The target is an EthD domain-containing protein from Actinomycetota. Its binding site spans a helical stretch and the neighbouring strands, where several methionines lie among polar and charged side chains.

Target sequence: MATLTVLYTKPEADAEAFLAEYKSDHLPIAAKFPKMTSHTTTVFSGTPRGTEAPYYVMFVGTWASQEDMQAAMGDPSIMEASKHAMGMTQKYGNKAEMLIGDEA

The binder is a three-helix miniprotein of 65 residues, so any higher residue number below belongs to the target.

Starting design: SNPLYALPQATAELMLSRFKKQPPIPYNERVAGLLEELLRLIAEDASYKEVDDSMDKVIEGVKAQ

Co-folded model of the target and the binder:
Amino acid sequence: MATLTVLYTKPEADAEAFLAEYKSDHLPIAAKFPKMTSHTTTVFSGTPRGTEAPYYVMFVGTWASQEDMQAAMGDPSIMEASKHAMGMTQKYGNKAEMLIGDEA
Amino acid sequence: SNPLYALPQATAELMLSRFKKQPPIPYNERVAGLLEELLRLIAEDASYKEVDDSMDKVIEGVKAQ
């Protein structure tokens, strides 16, 4: 099982508008990733100590194998999603990170 | 590098890594060249428009293969 994770920091202003644009415009692009078996989005509310979480939104896409995920990287949807995310983070002033992973 | 380009950079690196796998996915010189140009622009902290336009060229190049 292979994963692609994208973590977004919280915008200093208009975080709810960022989340709305992420859900309405970004997720439909990400849903096109070939052979992806599932995806989740998490909105972080804070830490157990009641402090602000270091991230606001986490996307996790899952493939059955590293081979399937690597095959998806030949599709234009991956760069289309990255282009849209760059536009969102420029607009809202927040940051994003990408991580790849495997099942332990 | 410019944190605005973190996802474009990571995406381009991930797409290029396909050409190094075993068994090899067929190397596409045109697409690889477009990805390397995008990475060069990012390394040089090029303008948003230059990076955005270069991303469009990658998308179109991938669609054409």

Each trial makes one or two swaps in the best design so far. All structures and binding effects described here are computed predictions, not experimental measurements.

## Trial 1: P3E

The binder's Pro3, at the start of helix 1, rests against the target's Lys95. The P3E variant's predicted affinity is about the same as that of the starting design. Glu3 keeps the contact and adds a salt bridge, which may be worth little where water competes for both charges. The swap is not kept.

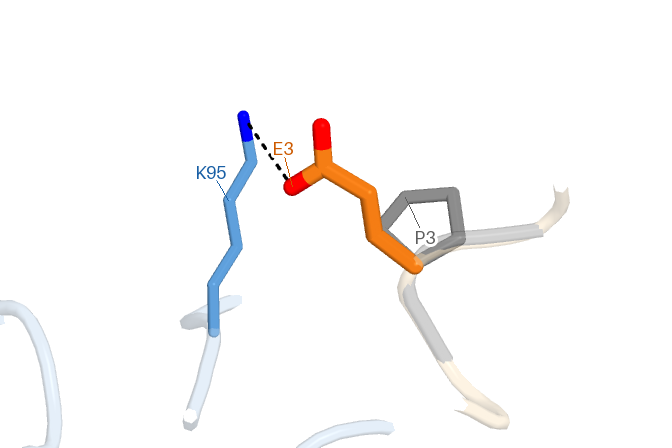
P3E beside Lys95, with the old side chain in gray, the new one in orange and the target residue in blue. Only one of the repeated predictions is pictured each time, with dashes for its possible hydrogen bonds; a bond that most other predictions lack is treated as absent in the text.

## Trial 2: P8F + R18D

In helix 1, Pro8 touches the target's Met86, while Arg18 lies along Gln70, Met73 and Gly74 and hydrogen-bonds to the Gln70 backbone. For predicted binding, the pair is harmful, and it is dropped. Phe8 reaches Ser82 as well as Met86, but Asp18 only grazes the target, and the binder's Leu4 loses Met86 and Gln90. Either the short aspartate or the bulky ring could be responsible.

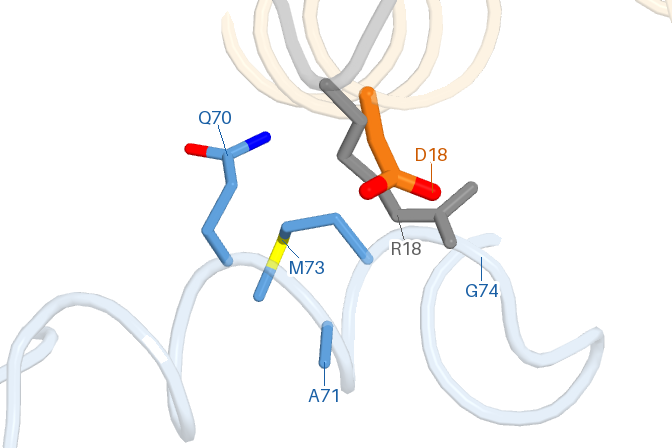
R18D with the target's Gln70, Ala71, Met73 and Gly74.

## Trial 3: T11L

Thr11, midway along helix 1, sits against the target's Ile78, Met79 and Ser82 and hydrogen-bonds to that serine. With T11L, the modelled interface binds worse, so threonine stays. Leu11 retains Ile78 and Met79 but loses Ser82, and the backbone hydrogen bond from the binder's Leu7 to Ser82 goes too. This spot probably suits a small side chain with a hydroxyl.

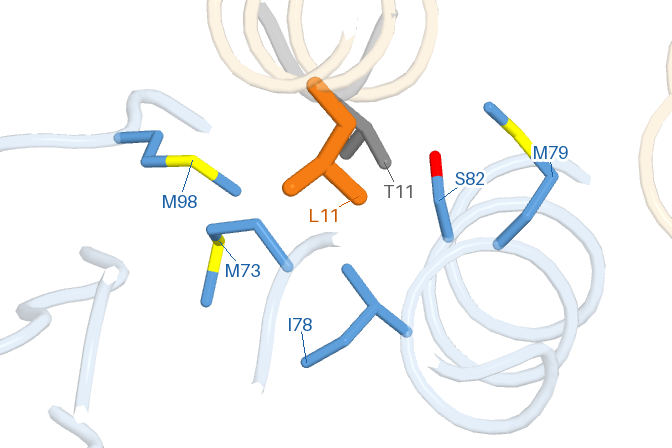
T11L among the target's Met73, Ile78, Met79, Ser82 and Met98.

## Trial 4: A6L + L14I

On helix 1, Ala6 just brushes the target's Ala96, and Leu14 meets Met73 and Ile100. Predicted binding improves over the starting design, and both swaps carry forward. Ile14 has the same partners as before, and Leu6 only skims Lys95 and Ala96. Some contacts elsewhere even disappear, so the contacts do not explain the gain.

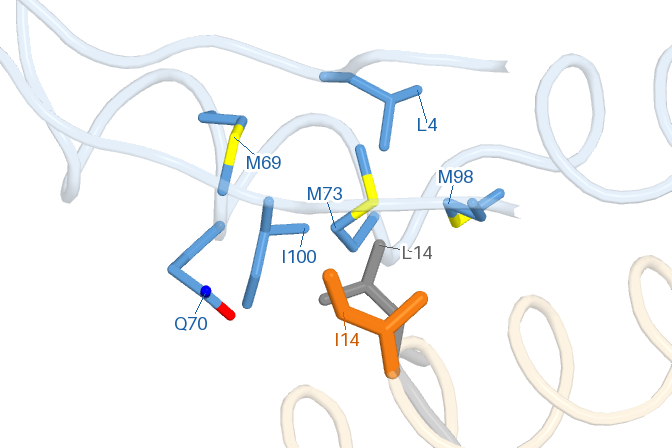
L14I with nearby target residues, including Met73 and Ile100.

## Trial 5: L6A + M55N

The binder's Leu6 skims Lys95 and Ala96, whereas Met55 in helix 3 nestles among the target's Met79, Ser82, Lys83 and Met86. This variant's predicted affinity is far lower than that of the best design so far, and it is discarded. No reliable bound arrangement emerges. Since the starting design tolerates Ala6, the likelier culprit is a short, polar asparagine between methionines, though it is not tested alone.

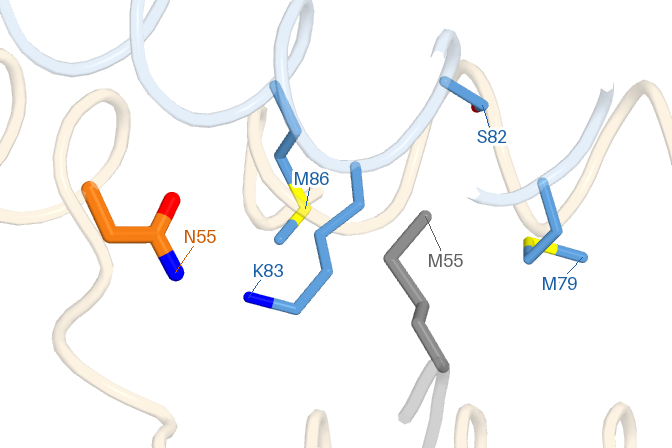
M55N laid onto the earlier design's pose, with the target's Met79, Ser82, Lys83 and Met86.

## Trial 6: I59R

Ile59 in helix 3 presses against the target's Met79 and Glu80. For computed binding, I59R is very harmful, and isoleucine stays. The binder can no longer be placed with confidence. Arginine could in principle pair with Glu80, but close hydrophobic packing on Met79 appears to matter more.

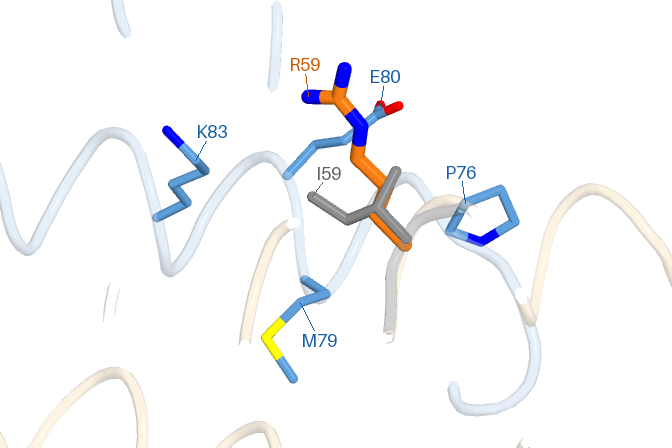
I59R laid onto the earlier design's pose, with the target's Pro76, Met79, Glu80 and Lys83.

## Trial 7: A10G

Ala10 in helix 1 touches Met98 on a target strand. The A10G variant is predicted to bind worse and is set aside. Gly10 hardly reaches Met98. Losing the methyl group probably costs packing, and glycine's flexibility may also loosen the helix.

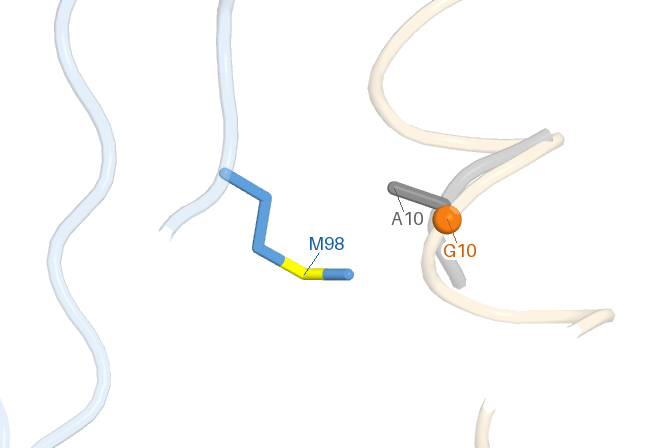
A10G beside the target's Met98.

## Trial 8: I59V

This swap trims one carbon from the binder's Ile59, which contacts Met79 and Glu80. Predicted binding deteriorates sharply, and the swap is rejected. There is no dependable model of the complex to inspect. Valine may fall short of Met79, though that alone hardly explains so large a loss.

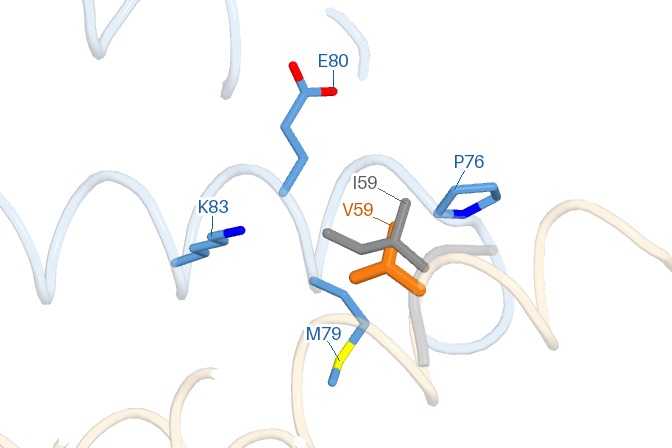
I59V with the target's Pro76, Met79, Glu80 and Lys83.

## Trial 9: M55L + I59Y

In helix 3, Met55 and Ile59 both touch the target's Met79; the former also meets Ser82, Lys83 and Met86, and the latter Glu80. The variant's computed affinity is far lower, so neither swap survives. Leu55 loses Ser82, Tyr59 trades Met79 for Pro76, and the binder's Lys63 loses its salt bridge to Glu80. The swaps are not separated, but the result fits a need for isoleucine's particular shape at position 59.

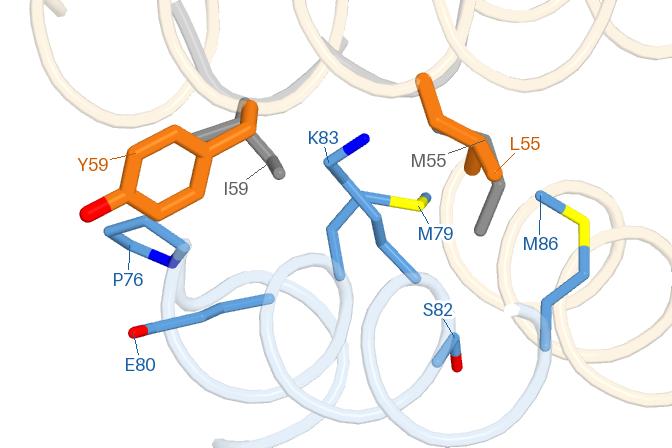
M55L + I59Y with the target's Pro76, Met79, Glu80, Ser82, Lys83 and Met86.

## Trial 10: V62N

Val62, near the end of helix 3, lies against the target's Asp75 and Pro76. For predicted binding, V62N is beneficial, giving a new best design so far. Asn62 keeps Pro76 and hydrogen-bonds to the Gly74 backbone, while the binder's Met15 picks up Ile78. The amide plausibly helps by satisfying exposed backbone beside the target's loop.

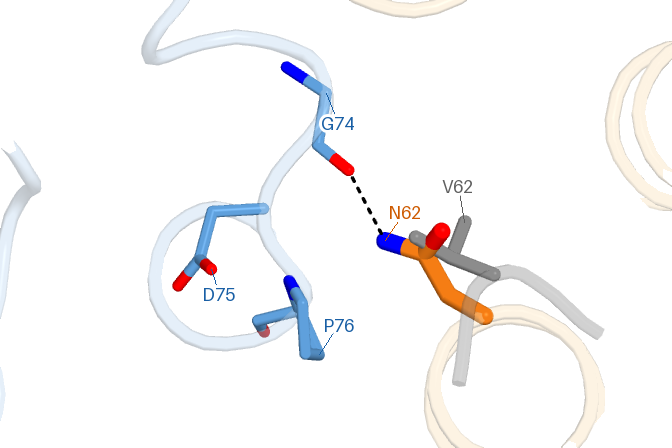
V62N with the target's Gly74, Asp75 and Pro76.

## Trial 11: T11V + L35Q

The binder's Thr11 contacts Ile78 and Met79 and hydrogen-bonds to Ser82, while Leu35 in helix 2 only grazes Met79. This variant is predicted to bind far worse and is dropped. It finds no convincing position on the target. Valine matches threonine's shape but lacks its hydroxyl, and Gln35 may disturb the binder's own core; either could explain the loss.

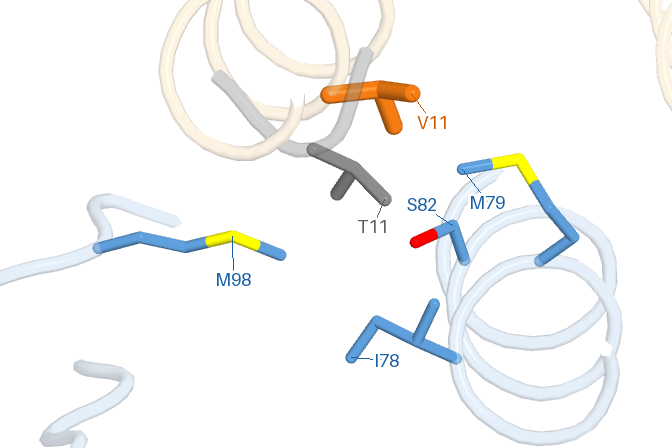
T11V with the target's Ile78, Met79, Ser82 and Met98.

## Trial 12: T11V + L38V

The swap at Thr11, the binder's partner for Ser82, now accompanies a shortening of Leu38, which reaches Met79 from helix 2. Modelled binding falls steeply, and neither swap is kept. Again the bound arrangement is uncertain. Every variant lacking the Thr11 hydroxyl has fared worse, which suggests it matters, although T11V is not tested alone.

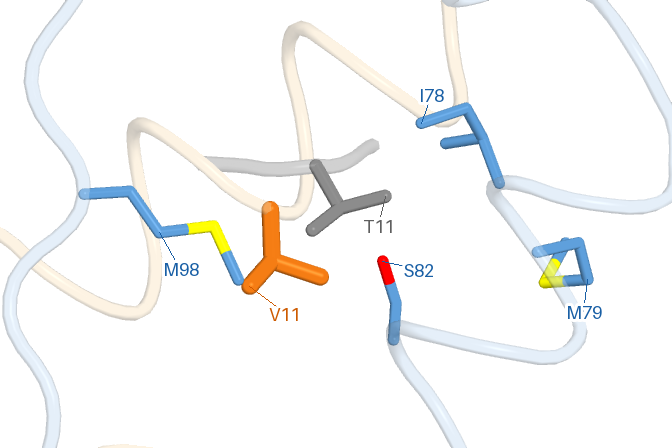
T11V amid the target's Ile78, Met79, Ser82 and Met98.

## Trial 13: D52K

Asp52 in helix 3 forms a salt bridge with the target's Lys83 and touches Met86. The D52K variant's expected affinity is far below that of the best design so far, so aspartate stays. No trustworthy complex results. A likely reason is repulsion between the new lysine and Lys83.

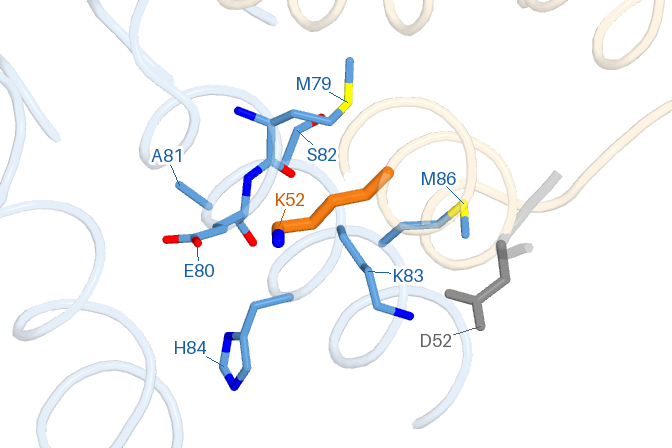
D52K laid onto the earlier design's pose, with target residues including Lys83 and Met86.

## Trial 14: R18Y + N62I

At this stage the binder's Arg18 touches Ala71 and Met73, and its Asn62 meets Pro76 and hydrogen-bonds to Gly74. For predicted binding, the pair is beneficial, and both swaps carry forward. Tyr18 spreads across Gln70, Ala71, Met73 and Gly74, Ile62 covers Asp75 and Pro76, and the binder's Met15 gains Met73. Broader packing seems to outweigh the lost hydrogen bond, though neither swap can claim the credit alone.

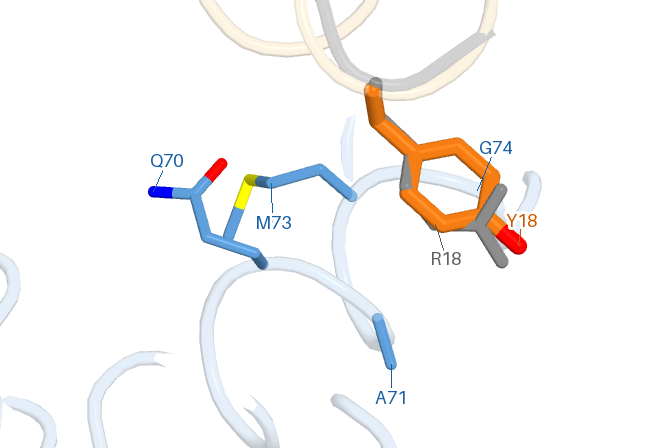
R18Y with the target's Gln70, Ala71, Met73 and Gly74.

## Trial 15: I14L + I25T

Ile14 in helix 1 contacts the target's Met73 and Ile100, while Ile25, in a binder loop, has no consistent target partner. The modelled interface binds about as well as before, and the swaps are not adopted. Leu14 keeps both partners, and Thr25 gains none. Position 14 seems to accept either isomer, hinting that Leu6 contributes to the gain in trial 4.

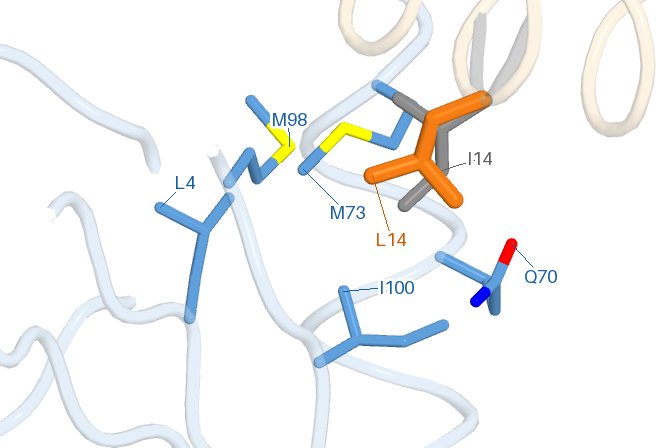
I14L with nearby target residues, including Met73 and Ile100.

## Trial 16: Y48L

Tyr48, early in helix 3, leans on the target's Met86 and Gln90. Predicted binding holds steady with Y48L, and tyrosine remains. Leu48 reaches the same residues, suggesting that this contact does not require an aromatic ring.

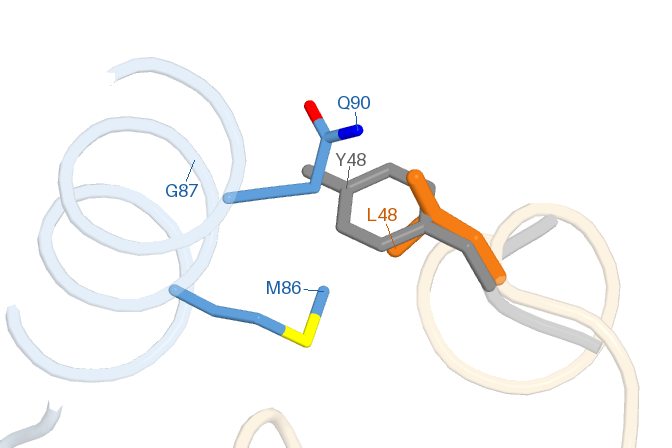
Y48L with the target's Met86, Gly87 and Gln90.

## Trial 17: Y48F

Here the binder's Tyr48, against Met86 and Gln90, loses only its hydroxyl. The variant's predicted affinity is essentially unchanged, so the best design so far stands. Phe48 keeps both contacts and adds Gly87. The hydroxyl appears dispensable.

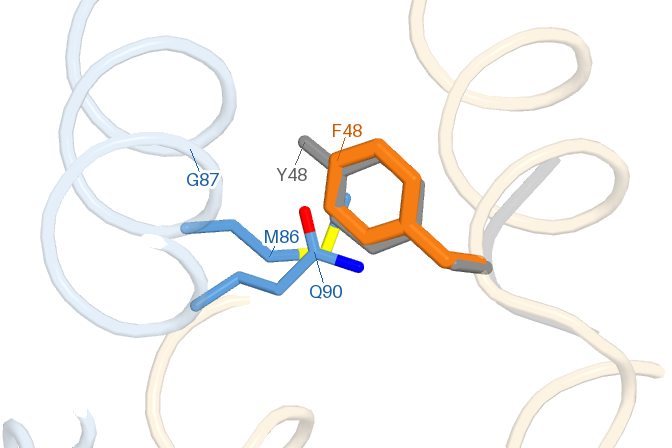
Y48F beside the target's Met86, Gly87 and Gln90.

## Trial 18: D52S

A small, neutral serine replaces the binder's Asp52, which pairs with Lys83 and touches Met86. For computed binding, D52S is of little consequence, and it is not retained. Ser52 loses the salt bridge and scarcely reaches either residue. Read alongside D52K, this suggests that avoiding a positive charge matters more than keeping a negative one, perhaps because the binder's Asp56 also pairs with Lys83.

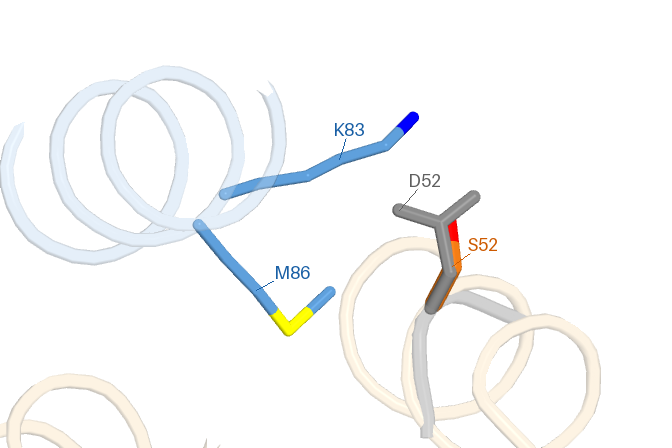
D52S with the target's Lys83 and Met86.

## Trial 19: V51R

Val51 in helix 3 sits against the target's Met86. With V51R, the modelled interface binds worse, and valine stays. Arg51 still touches Met86, but the binder's Pro3 loses Lys95 and its Leu4 loses Met86 and Thr89. The long, charged side chain may nudge the start of helix 1 away.

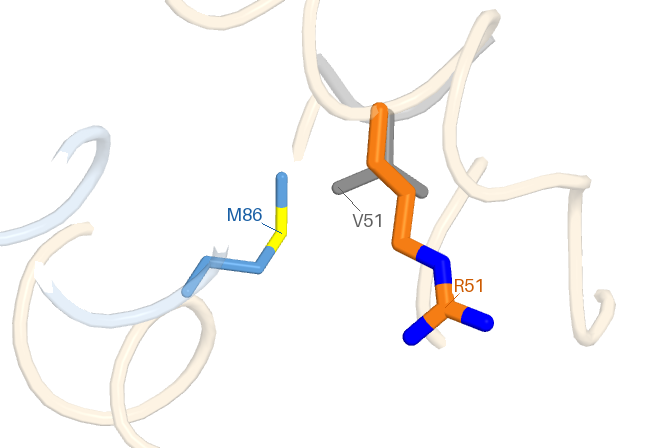
V51R beside the target's Met86.

## The final design

The best design overall comes from trial 14. It differs from the start by A6L + L14I + R18Y + V62I and is predicted to bind far better, with a confidently modelled interface.

Final design: SNPLYLLPQATAEIMLSYFKKQPPIPYNERVAGLLEELLRLIAEDASYKEVDDSMDKVIEGIKAQ

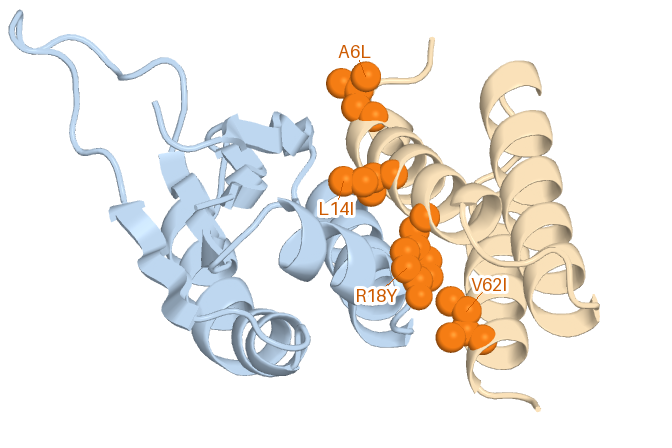
The final complex, with the target in pale blue, the binder in pale orange and the side chains that differ from the start as orange spheres.

## What this target wants

The predictions favor a largely hydrophobic face, built from binder helices 1 and 3, that covers the target's Met73, Met79, Met86 and Met98. On helix 1, that means alanine over glycine at 10, threonine at 11 to hydrogen-bond with Ser82, and leucine or isoleucine at 14. Tyr18 is favored together with Ile62, and Leu6 together with Ile14. The binder's Leu4, Leu7 and Met15 add packing but are never varied.

On helix 3, the predictions favor Val51 against Met86, and Met55 and especially Ile59 against Met79. The edges are more forgiving: position 48 accepts tyrosine, phenylalanine or leucine, and position 62 can offer either a hydrogen bond or hydrophobic packing. Salt bridges to the target's Lys83 and Glu80 border this face, though the one from Asp52 appears optional.

The changes to avoid, according to the predictions, are a positive charge at binder position 51, 52 or 59, a smaller or bulkier replacement for Ile59, and probably any swap that removes the Thr11 hydroxyl or makes position 55 polar.